# Shaping a minibinder against NADH-quinone oxidoreductase subunit C

The target is NADH-quinone oxidoreductase subunit C from Candidatus Fraserbacteria, possibly just one domain of it.

Target sequence: MGNAEHIQQAITRIRERYPEAIISEETIKSGQAMLVVKKEALLHVLSLAKEELRFNVLYDLTAADHLEKEPYFHVIYLLHSHEQLVKLFIKVKVDRENPLLPSATRLWPMANWFEREVYDFYGIRFEGHPNLKRILLPDEWIGYPLRKDYPLTEEPVQFKGIMADKLPSEVIPKQHE

The starting design is a 76-residue minibinder: MKELKKLSKESFEIIFEKVEKDMDPSILGFVKRQLSFIKDHPEGVSEKGLDNMLEMAKDYYPPDYEIFKEILKILK

Predicted complex (target, then binder):
């Protein structure tokens, strides 16, 4: 069975089980499919994809800030079927004022790592995550550096705001009200 | 607490090459994003941040744990 045929079967099965879950279908580079799904249906779609459609691997989970286009973060789940050698992209848009999604850690243990990365860089929270904490940035760091509205000069101002007698890594980033 | 070294572009190229060669393909996207962040924002990253990565590798990617340890040596 070809890649496109398997993906079309998956889309059909999702539409049959959850008729209103898919907002749109997009074709990305190299012809692969991306399904934009409603936030409220996300875990249902992911669970169906893993448990019934044989997308047993969460290959990646990333986010993007599209502030210049719309007030949403885009969160992308890259699913993989080792058995069928196909990939399926699931995208959900989340409101940047209250960015909250359900955690996928019940479905894939590796989601733990990916969700903490997204939280660390973007401040998107994952309900049900067992230990949602920053990875690279200190716990006390203020702000989310991969957001498009993160101040570009924040680092120099925050380092200089406490005088030269402190180490740069001990400086807490400037707080925004 | 120790600050991370600010490494040259050449040193990061060596680290990226090692990651691509030695690590499991399934984690490469994640690891490359973390390394790119460290390269661009070294003052925001501490040894604690690298220890967090090491701890998670122990639990989820045991074969890659030693590679993380080698990267930590280079960054410290």
């Amino acid at each position: 069975m070809g890649n496109a045929e398997h993906i079309q079967q998956a889309i059909t099965r999702i539409r049959e089980r959850y008729p209103e879950a898919i907002i749109s279908e997009e074709t990305i580079k190299s012809g692969q499919a991306m399904l934009v799904v409603k936030k409220e249906a996300l875990l249902h779609v992911l669970s169906l994809a893993k448990e019934e459609l044989r997308f047993n691997v969460l290959y990646d989970l990333t986010a993007a800030d599209h502030l210049e286009k719309e007030p949403y973060f885009h969160v992308i789940y890259l699913l993989h079927s080792h058995e069928q050698l196909v990939k399926l992209f699931i995208k959900v848009k989340v409101d940047r004022e209250n960015p909250l999604l359900p955690s996928a850690t019940r479905l894939w243990p590796m989601a733990n790592w990916f969700e903490r990365e997204v939280y660390d860089f973007y401040g998107i929270r994952f309900e049900g995550h067992p230990n949602l904490k920053r990875i690279l940035l200190p716990d006390e760091w203020i702000g989310y550096p991969l957001r498009k509205d993160y101040p570009l000069t924040e680092e120099p101002v925050q380092f200089k705001g406490i005088m030269a007698d402190k180490l740069p890594s001990e400086v807490i980033p400037k707080q925004h009200e | 607490m120790k600050e991370l070294k600010k490494l040259s572009k050449e040193s990061f190229e060596i680290i990226f090459e090692k990651v691509e060669k030695d690590m499991d393909p399934s984690i490469l996207g994640f690891v490359k994003r973390q390394l790119s962040f460290i390269k661009d924002h070294p003052e925001g990253v501490s040894e604690k941040g690298l220890d967090n990565m090491l701890e998670m590798a122990k639990d989820y990617y045991p074969p890659d744990y030693e590679i993380f340890k080698e990267i930590l040596k280079i960054l410290k």

Its second helix lays Phe30 against the target's Trp113 and Phe114, pairs Arg33 with the target's Asp60 and Glu117, and sets Phe37 among hydrophobic residues around the target's Leu136. Its third helix reaches the target's Ile135, Trp113 and Met110.

Every structure and binding effect described here is computed, not measured. All substitutions are in the binder, and each mutant is built on and compared with the reference, the best design so far.

## 1. What do phenylalanine 30 to proline and aspartate 40 to asparagine do?

Phe30 rests on the target's Trp113, Phe114 and Glu117, while Asp40 has no lasting contact. The mutant is expected to be a stronger binder and becomes the reference. The binder shifts, with Pro30 against the target's Asp60 and Phe114 and Asn40 still free. A compact ring may seat the helix better, though neither substitution is tested alone.

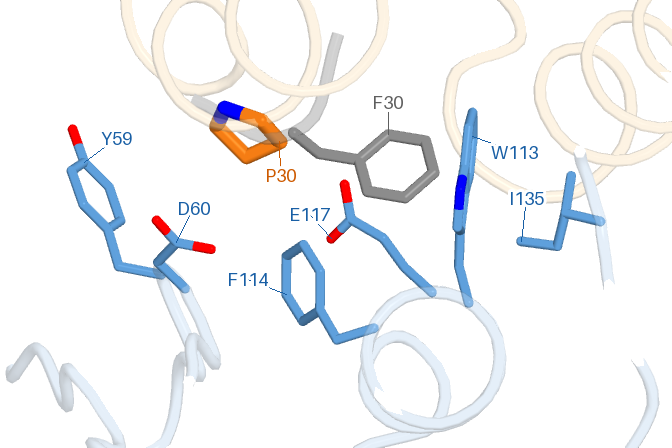
Phenylalanine 30 to proline near the target's Asp60, Trp113 and Phe114, with the old side chain gray, the new one orange and target residues blue. These views use one predicted model apiece and draw its polar contacts as dashes; the discussion ignores those that don't recur across predictions.

## 2. How does asparagine 52 to aspartate fare?

Asn52 lies against the target's Ile135 and hydrogen-bonds to its backbone. A much weaker binder is expected, so the reference stays. Asp52 forms a salt bridge with the target's Arg116 but loses that hydrogen bond. The likely cause is that an amide can donate a hydrogen to a backbone carbonyl, whereas a carboxylate cannot.

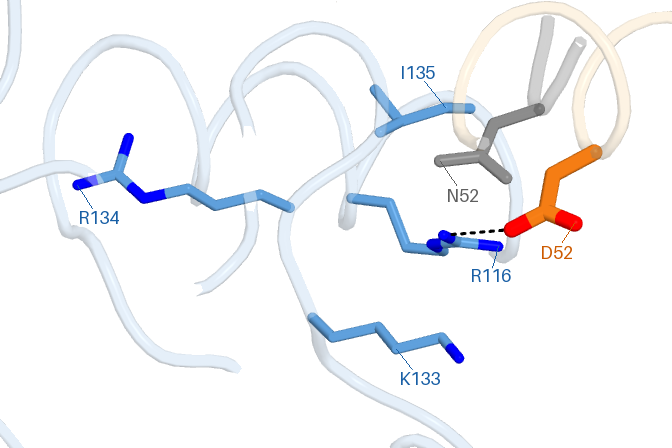
Asparagine 52 to aspartate beside the target's Arg116 and Ile135.

## 3. What about tyrosine 61 to alanine?

Tyr61 leans on the target's Met110 and Trp113. This mutant is expected to bind more strongly and is carried forward. Ala61 makes no lasting contact, but the binder's Ile27 now reaches both residues and its Pro30 meets Trp113. Removing the bulky ring probably lets the second helix settle onto this patch.

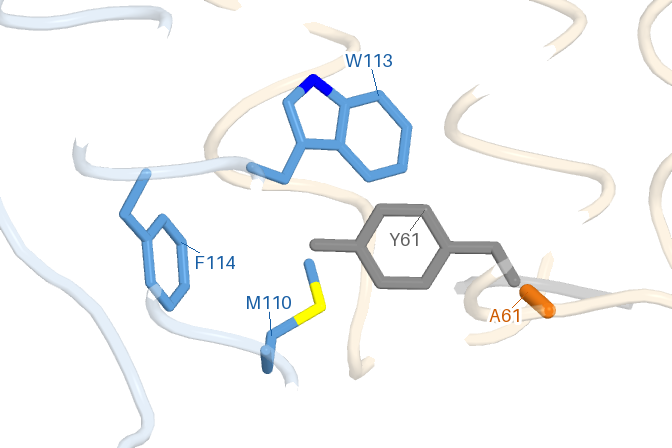
Tyrosine 61 to alanine near the target's Met110, Trp113 and Phe114.

## 4. What follows from valine 31 to isoleucine and tyrosine 60 to aspartate?

Val31 touches the target's Trp113. The binder's Tyr60 covers the target's Pro109, Met110, Asn112 and Trp113, and hydrogen-bonds to Asn112. Expected binding is far weaker, and the pair is dropped. No reliable placement emerges, so the new contacts are unknown. A short acid plausibly suits this largely hydrophobic patch poorly, but Ile31 may contribute.

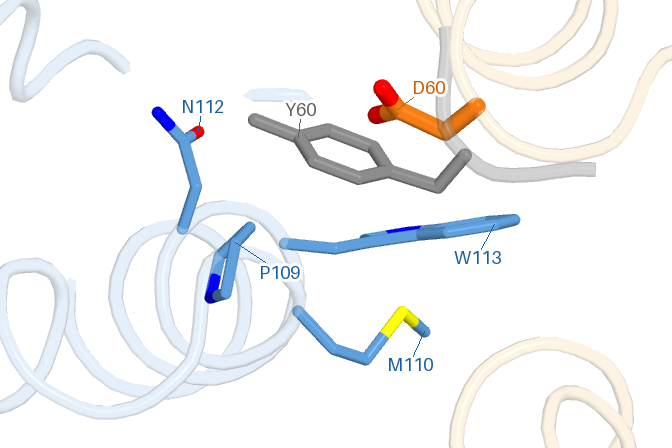
Tyrosine 60 to aspartate, overlaid on the earlier pose, with the target's Pro109, Met110, Asn112 and Trp113.

## 5. How do valine 31 to glutamate and phenylalanine 37 to methionine compare?

Val31 sits on the target's Trp113, and Phe37 among the target's Phe121, Leu136, Leu137, Pro145 and Leu146. The mutant is expected to be a much weaker binder and is set aside. As the binder shifts, Met37 loses Leu137, and Glu31, Ile27 and Pro30 all leave Trp113. Either a charge near the tryptophan or a less completely filled pocket could be responsible.

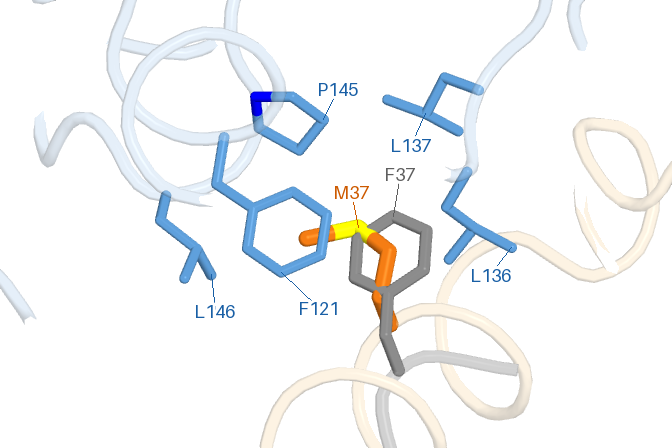
Phenylalanine 37 to methionine among the target's Phe121, Leu136, Leu137, Pro145 and Leu146.

## 6. What comes of phenylalanine 12 to leucine and proline 30 to isoleucine?

Phe12 has no regular target partner, while Pro30 meets the target's Trp113 and Phe114. Expected binding hardly changes, and the reference holds. Leu12 stays clear, and Ile30 adds the target's Glu117. However, the binder's Ile27 and Val31 lose Trp113 and its Gln34 loses a hydrogen bond to Glu117, so gains and losses may cancel.

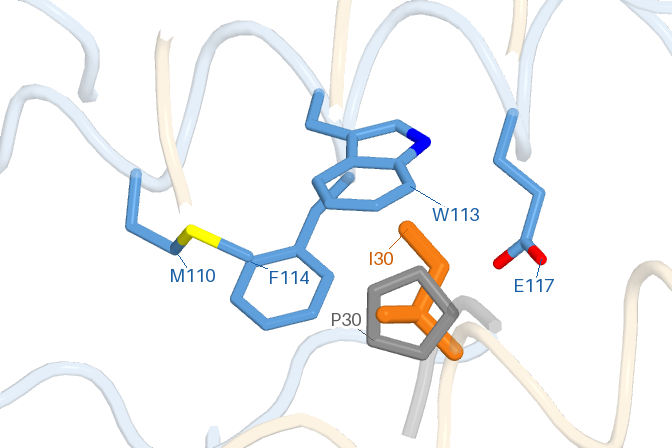
Proline 30 to isoleucine beside the target's Trp113, Phe114 and Glu117.

## 7. What do isoleucine 27 to valine and asparagine 52 to aspartate do together?

Ile27 contacts the target's Met110 and Trp113, and Asn52 bonds to the backbone of the target's Ile135. The combination is expected to be a weaker binder and is not kept. Val27 only grazes Met110, while Asp52 touches Ile135 without the hydrogen bond. Both losses could matter.

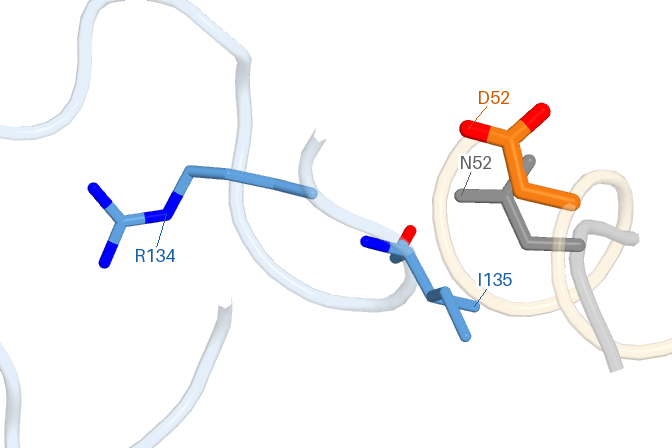
Asparagine 52 to aspartate next to the target's Arg134 and Ile135.

## 8. How do methionine 23 to leucine and glycine 44 to methionine fare?

Met23 makes no lasting contact, and Gly44 merely brushes the target's Leu136, Leu137, Pro138 and Trp141. A stronger binder is expected, and it becomes the reference. In a shifted pose, Met44 reaches the target's Trp141, Pro145 and Tyr150, while Leu23 stays free. Covering these rings with a flexible hydrophobic chain is a likely benefit, although the two substitutions are not separated.

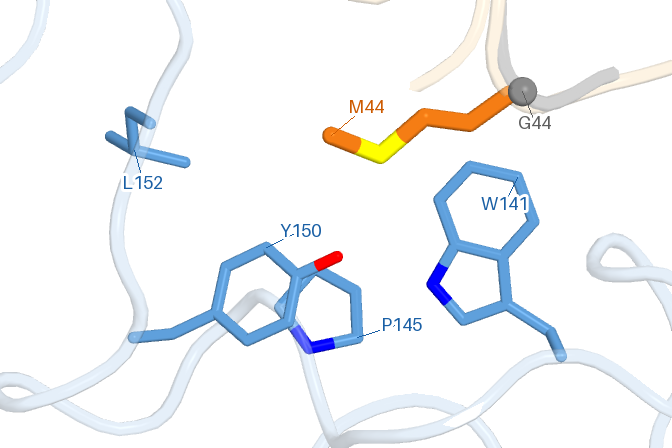
Glycine 44 to methionine, with the old binder overlaid on the new pose, near the target's Trp141, Pro145 and Tyr150.

## 9. What about methionine 44 to valine and glycine 49 to tyrosine?

Met44 spans the target's Trp141, Pro145 and Tyr150, and Gly49 skims the target's Ile135 and Leu136. This mutant is expected to bind far more weakly and is discarded. Val44 retains only Trp141, Tyr49 lies on Leu136, and the binder moves, parting its Phe37 from Pro145. Valine may be too short, or tyrosine may wedge the surfaces apart.

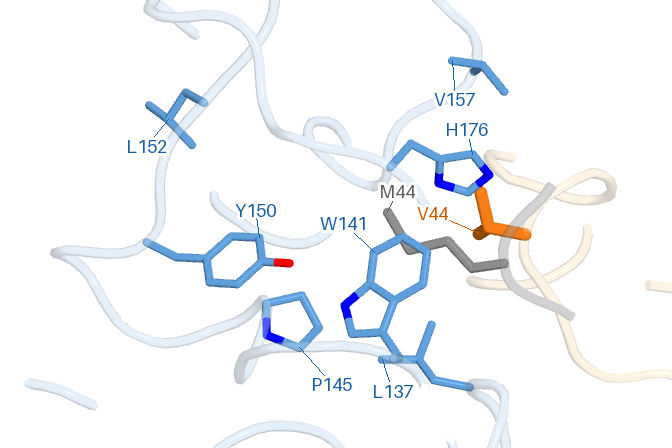
Methionine 44 to valine near the target's Trp141, Pro145 and Tyr150.

## 10. What is the effect of alanine 57 to valine?

Ala57 touches the target's Trp113. The mutant is expected to be a comparable binder, leaving the reference in place. Val57 keeps that contact, while the binder's Tyr60 loses its hydrogen bond to the target's Asn112. The extra bulk seems tolerated but finds no new partner.

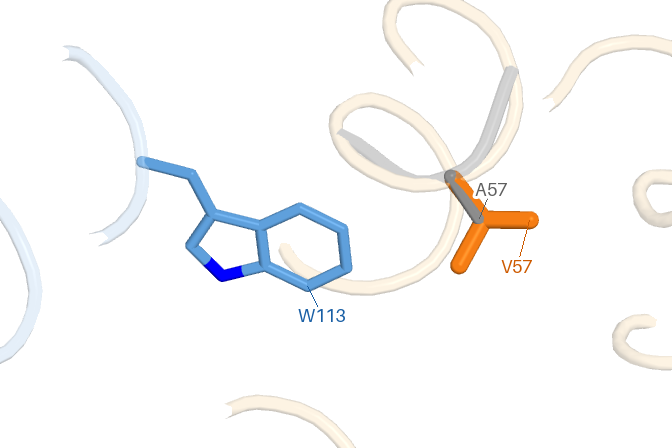
Alanine 57 to valine, with the old binder overlaid on the new pose, beside the target's Trp113.

## 11. What follows from glutamate 20 to aspartate and asparagine 52 to aspartate?

Glu20 has no lasting contact, whereas Asn52 hydrogen-bonds to the backbone of the target's Ile135. Binding is expected to be much weaker, so neither is kept. The pose moves, Asp20 remains free, and Asp52 meets Ile135 without bonding to it. All three Asp52 mutants lose this bond, which supports its importance.

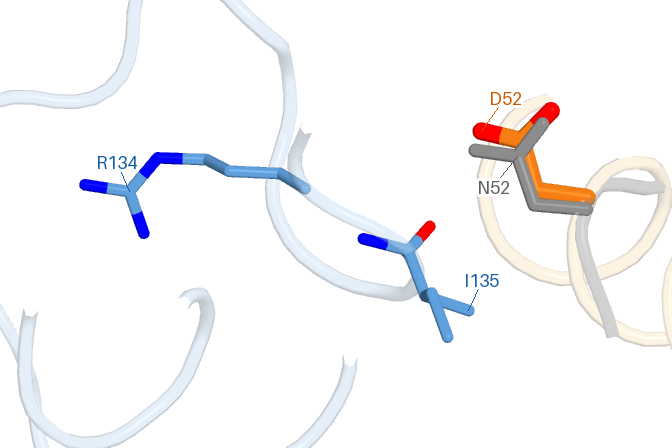
Asparagine 52 to aspartate, with the old binder overlaid on the new pose, by the target's Arg134 and Ile135.

## 12. How do arginine 33 to lysine and methionine 44 to phenylalanine compare?

Arg33 forms salt bridges with the target's Asp60 and Glu117 and touches the target's Thr62. Met44 lies on the target's Trp141, Pro145 and Tyr150. A weaker binder is expected, and the reference stands. Lys33 keeps the salt bridges and bonds to the backbone of the target's Leu61, while Phe44 adds the target's Leu137. The binder shifts, losing Thr62 and the bond from its Gln34 to Glu117, but the contacts offer no clear explanation.

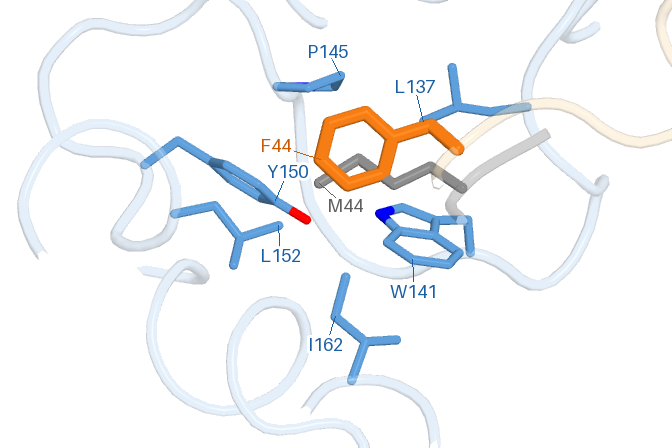
Methionine 44 to phenylalanine among the target's Leu137, Trp141, Pro145 and Tyr150.

## 13. What comes of proline 30 to leucine and glutamine 34 to serine?

Pro30 rests on the target's Trp113 and Phe114. Gln34 hydrogen-bonds to the target's Trp113 and Glu117 and touches Leu136. The mutant is expected to bind about as well and is not adopted. In a shifted pose, Leu30 keeps both aromatic partners, while Ser34 makes only glancing contact. The glutamine's hydrogen bonds appear dispensable, unless the leucine compensates.

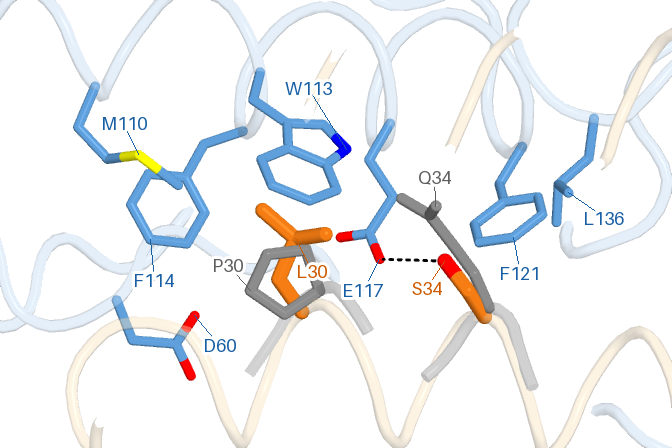
Proline 30 to leucine and glutamine 34 to serine near the target's Trp113, Phe114, Glu117 and Leu136.

## 14. What do glutamate 3 to proline and glutamine 34 to glutamate do?

Glu3 has no regular target partner, and Gln34 bonds to the target's Trp113 and Glu117. The pair is expected to give a stronger binder and forms the new reference. Pro3 stays free. Glu34 keeps the Trp113 bond but loses the other, placing its negative charge near Glu117. These contacts do not explain the gain, which could come from either substitution.

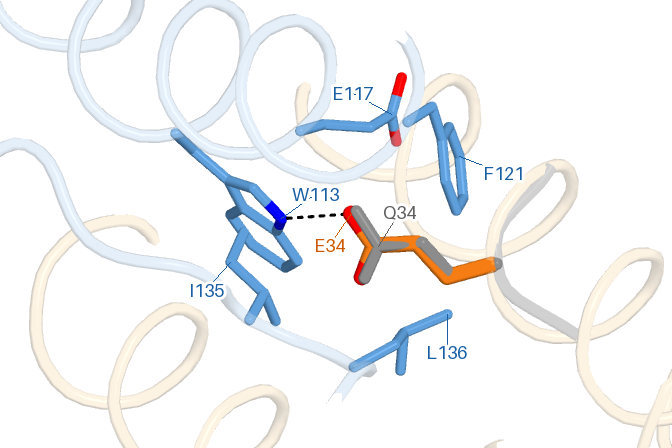
Glutamine 34 to glutamate beside the target's Trp113, Glu117 and Leu136.

## 15. How do glutamate 34 to histidine and alanine 57 to valine fare?

Glu34 bonds to the target's Trp113 and touches Glu117 and Leu136, while Ala57 meets the same tryptophan. Little change in binding is expected, so the reference remains. His34 preserves the bond without the like-charge pairing, and Val57 stays on Trp113. Any relief may be offset as the binder's Ile27 leaves the target's Met110.

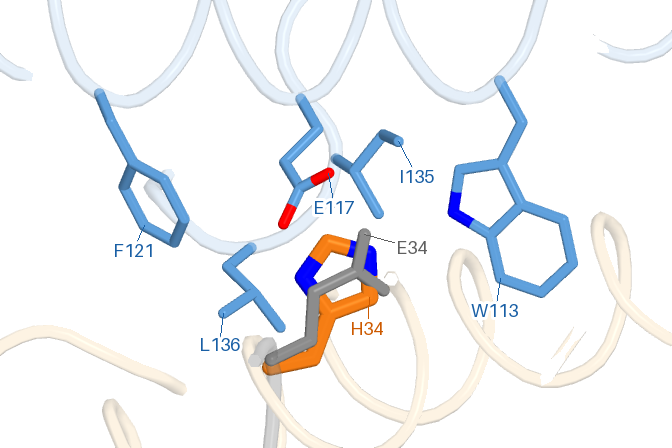
Glutamate 34 to histidine beside the target's Trp113, Glu117 and Leu136.

## 16. What about phenylalanine 37 to leucine and valine 45 to arginine?

Phe37 fills the pocket around the target's Phe121, Leu136 and Pro145, and Val45 also touches Leu136. The mutant is expected to be a far weaker binder and is dropped. It has no dependable modelled position. A smaller pocket residue, a charge against the hydrophobic Leu136, or both may be the cause.

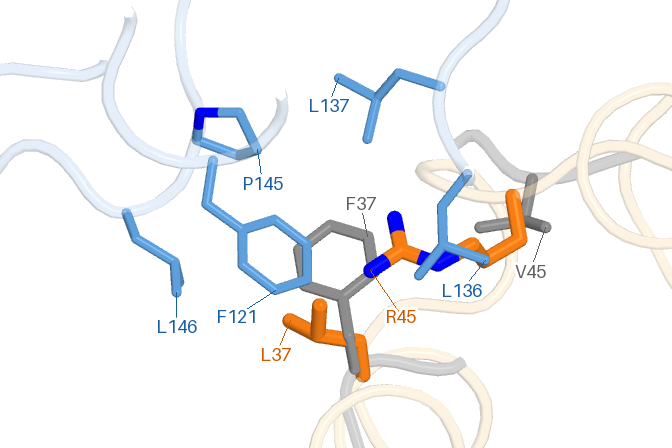
Phenylalanine 37 to leucine and valine 45 to arginine, overlaid on the earlier pose, near the target's Phe121, Leu136 and Pro145.

## 17. What is the effect of lysine 9 to glutamate?

Lys9, in the first helix, makes no lasting target contact. Expected binding is essentially unchanged, as is the reference. Glu9 is also clear of the target, probably too distant for the charge reversal to matter.

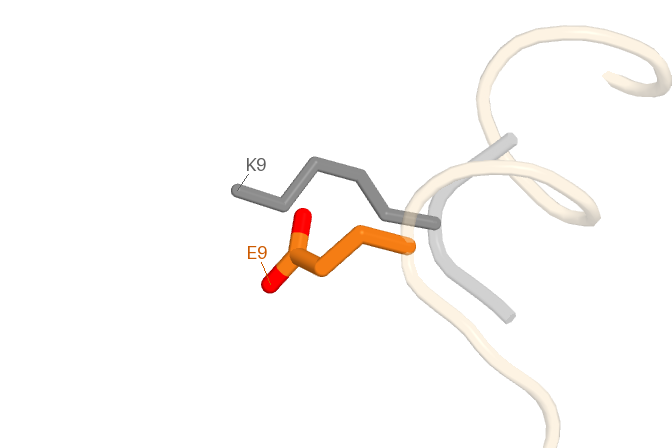
Lysine 9 to glutamate, with no target residue near enough to draw.

## 18. What follows from glutamate 43 to alanine and tyrosine 60 to glutamate?

Glu43 has no regular partner. The binder's Tyr60 covers the target's Pro109, Met110, Asn112 and Trp113. A weaker binder is expected, and the pair is not kept. Ala43 grazes the target's Pro156, while Glu60 retains only Met110 and Trp113, losing the hydrogen bond to Asn112. As with aspartate, an acid seems a poor replacement for the ring, though neither is tested alone.

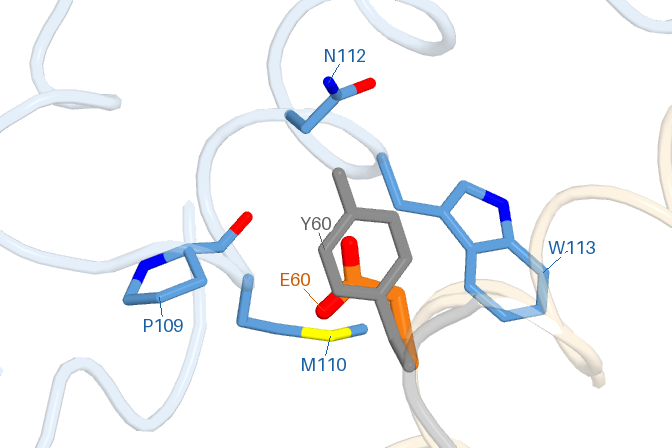
Tyrosine 60 to glutamate by the target's Pro109, Met110, Asn112 and Trp113.

## The best design

Mutant 14 is the best overall and is expected to be a much stronger binder than the start, with a confidently modelled interface. It carries Pro3, Leu23, Pro30, Glu34, Asn40, Met44 and Ala61.

Final sequence: MKPLKKLSKESFEIIFEKVEKDLDPSILGPVKRELSFIKNHPEMVSEKGLDNMLEMAKDYAPPDYEIFKEILKILK

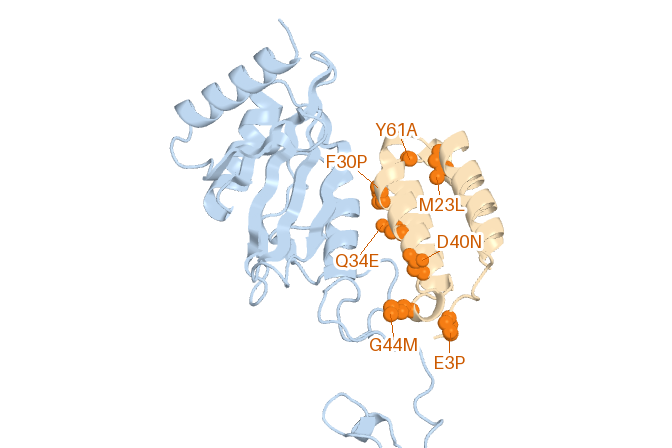
The final complex, with the target pale blue, the binder pale orange and side chains that differ from the start as orange spheres.

## What does this target want from a binder?

The predictions favor hydrophobic cover on two patches. Around the target's Met110 and Trp113, the binder uses Ile27, Val31, a nonaromatic residue such as proline at 30 and the ring of Tyr60, with a small residue at 61 apparently leaving room. Around the target's Leu136, Trp141 and Pro145, the favored binder residues are aromatic Phe37, flexible Met44 and Val45.

Among polar contacts, the predictions favor the binder's Asn52 amide at the backbone of the target's Ile135, and retain Arg33 against the target's Asp60 and Glu117. Binder position 34 accepts several polar side chains, and 57 takes alanine or valine.

The clearest thing to avoid is aspartate at binder position 52, even when it gains a salt bridge. The predictions also disfavor acids at 60, replacing Phe37 with methionine or leucine, charges at 31 or 45, valine at 44 and bulk at 49, although each of these is seen only alongside another substitution.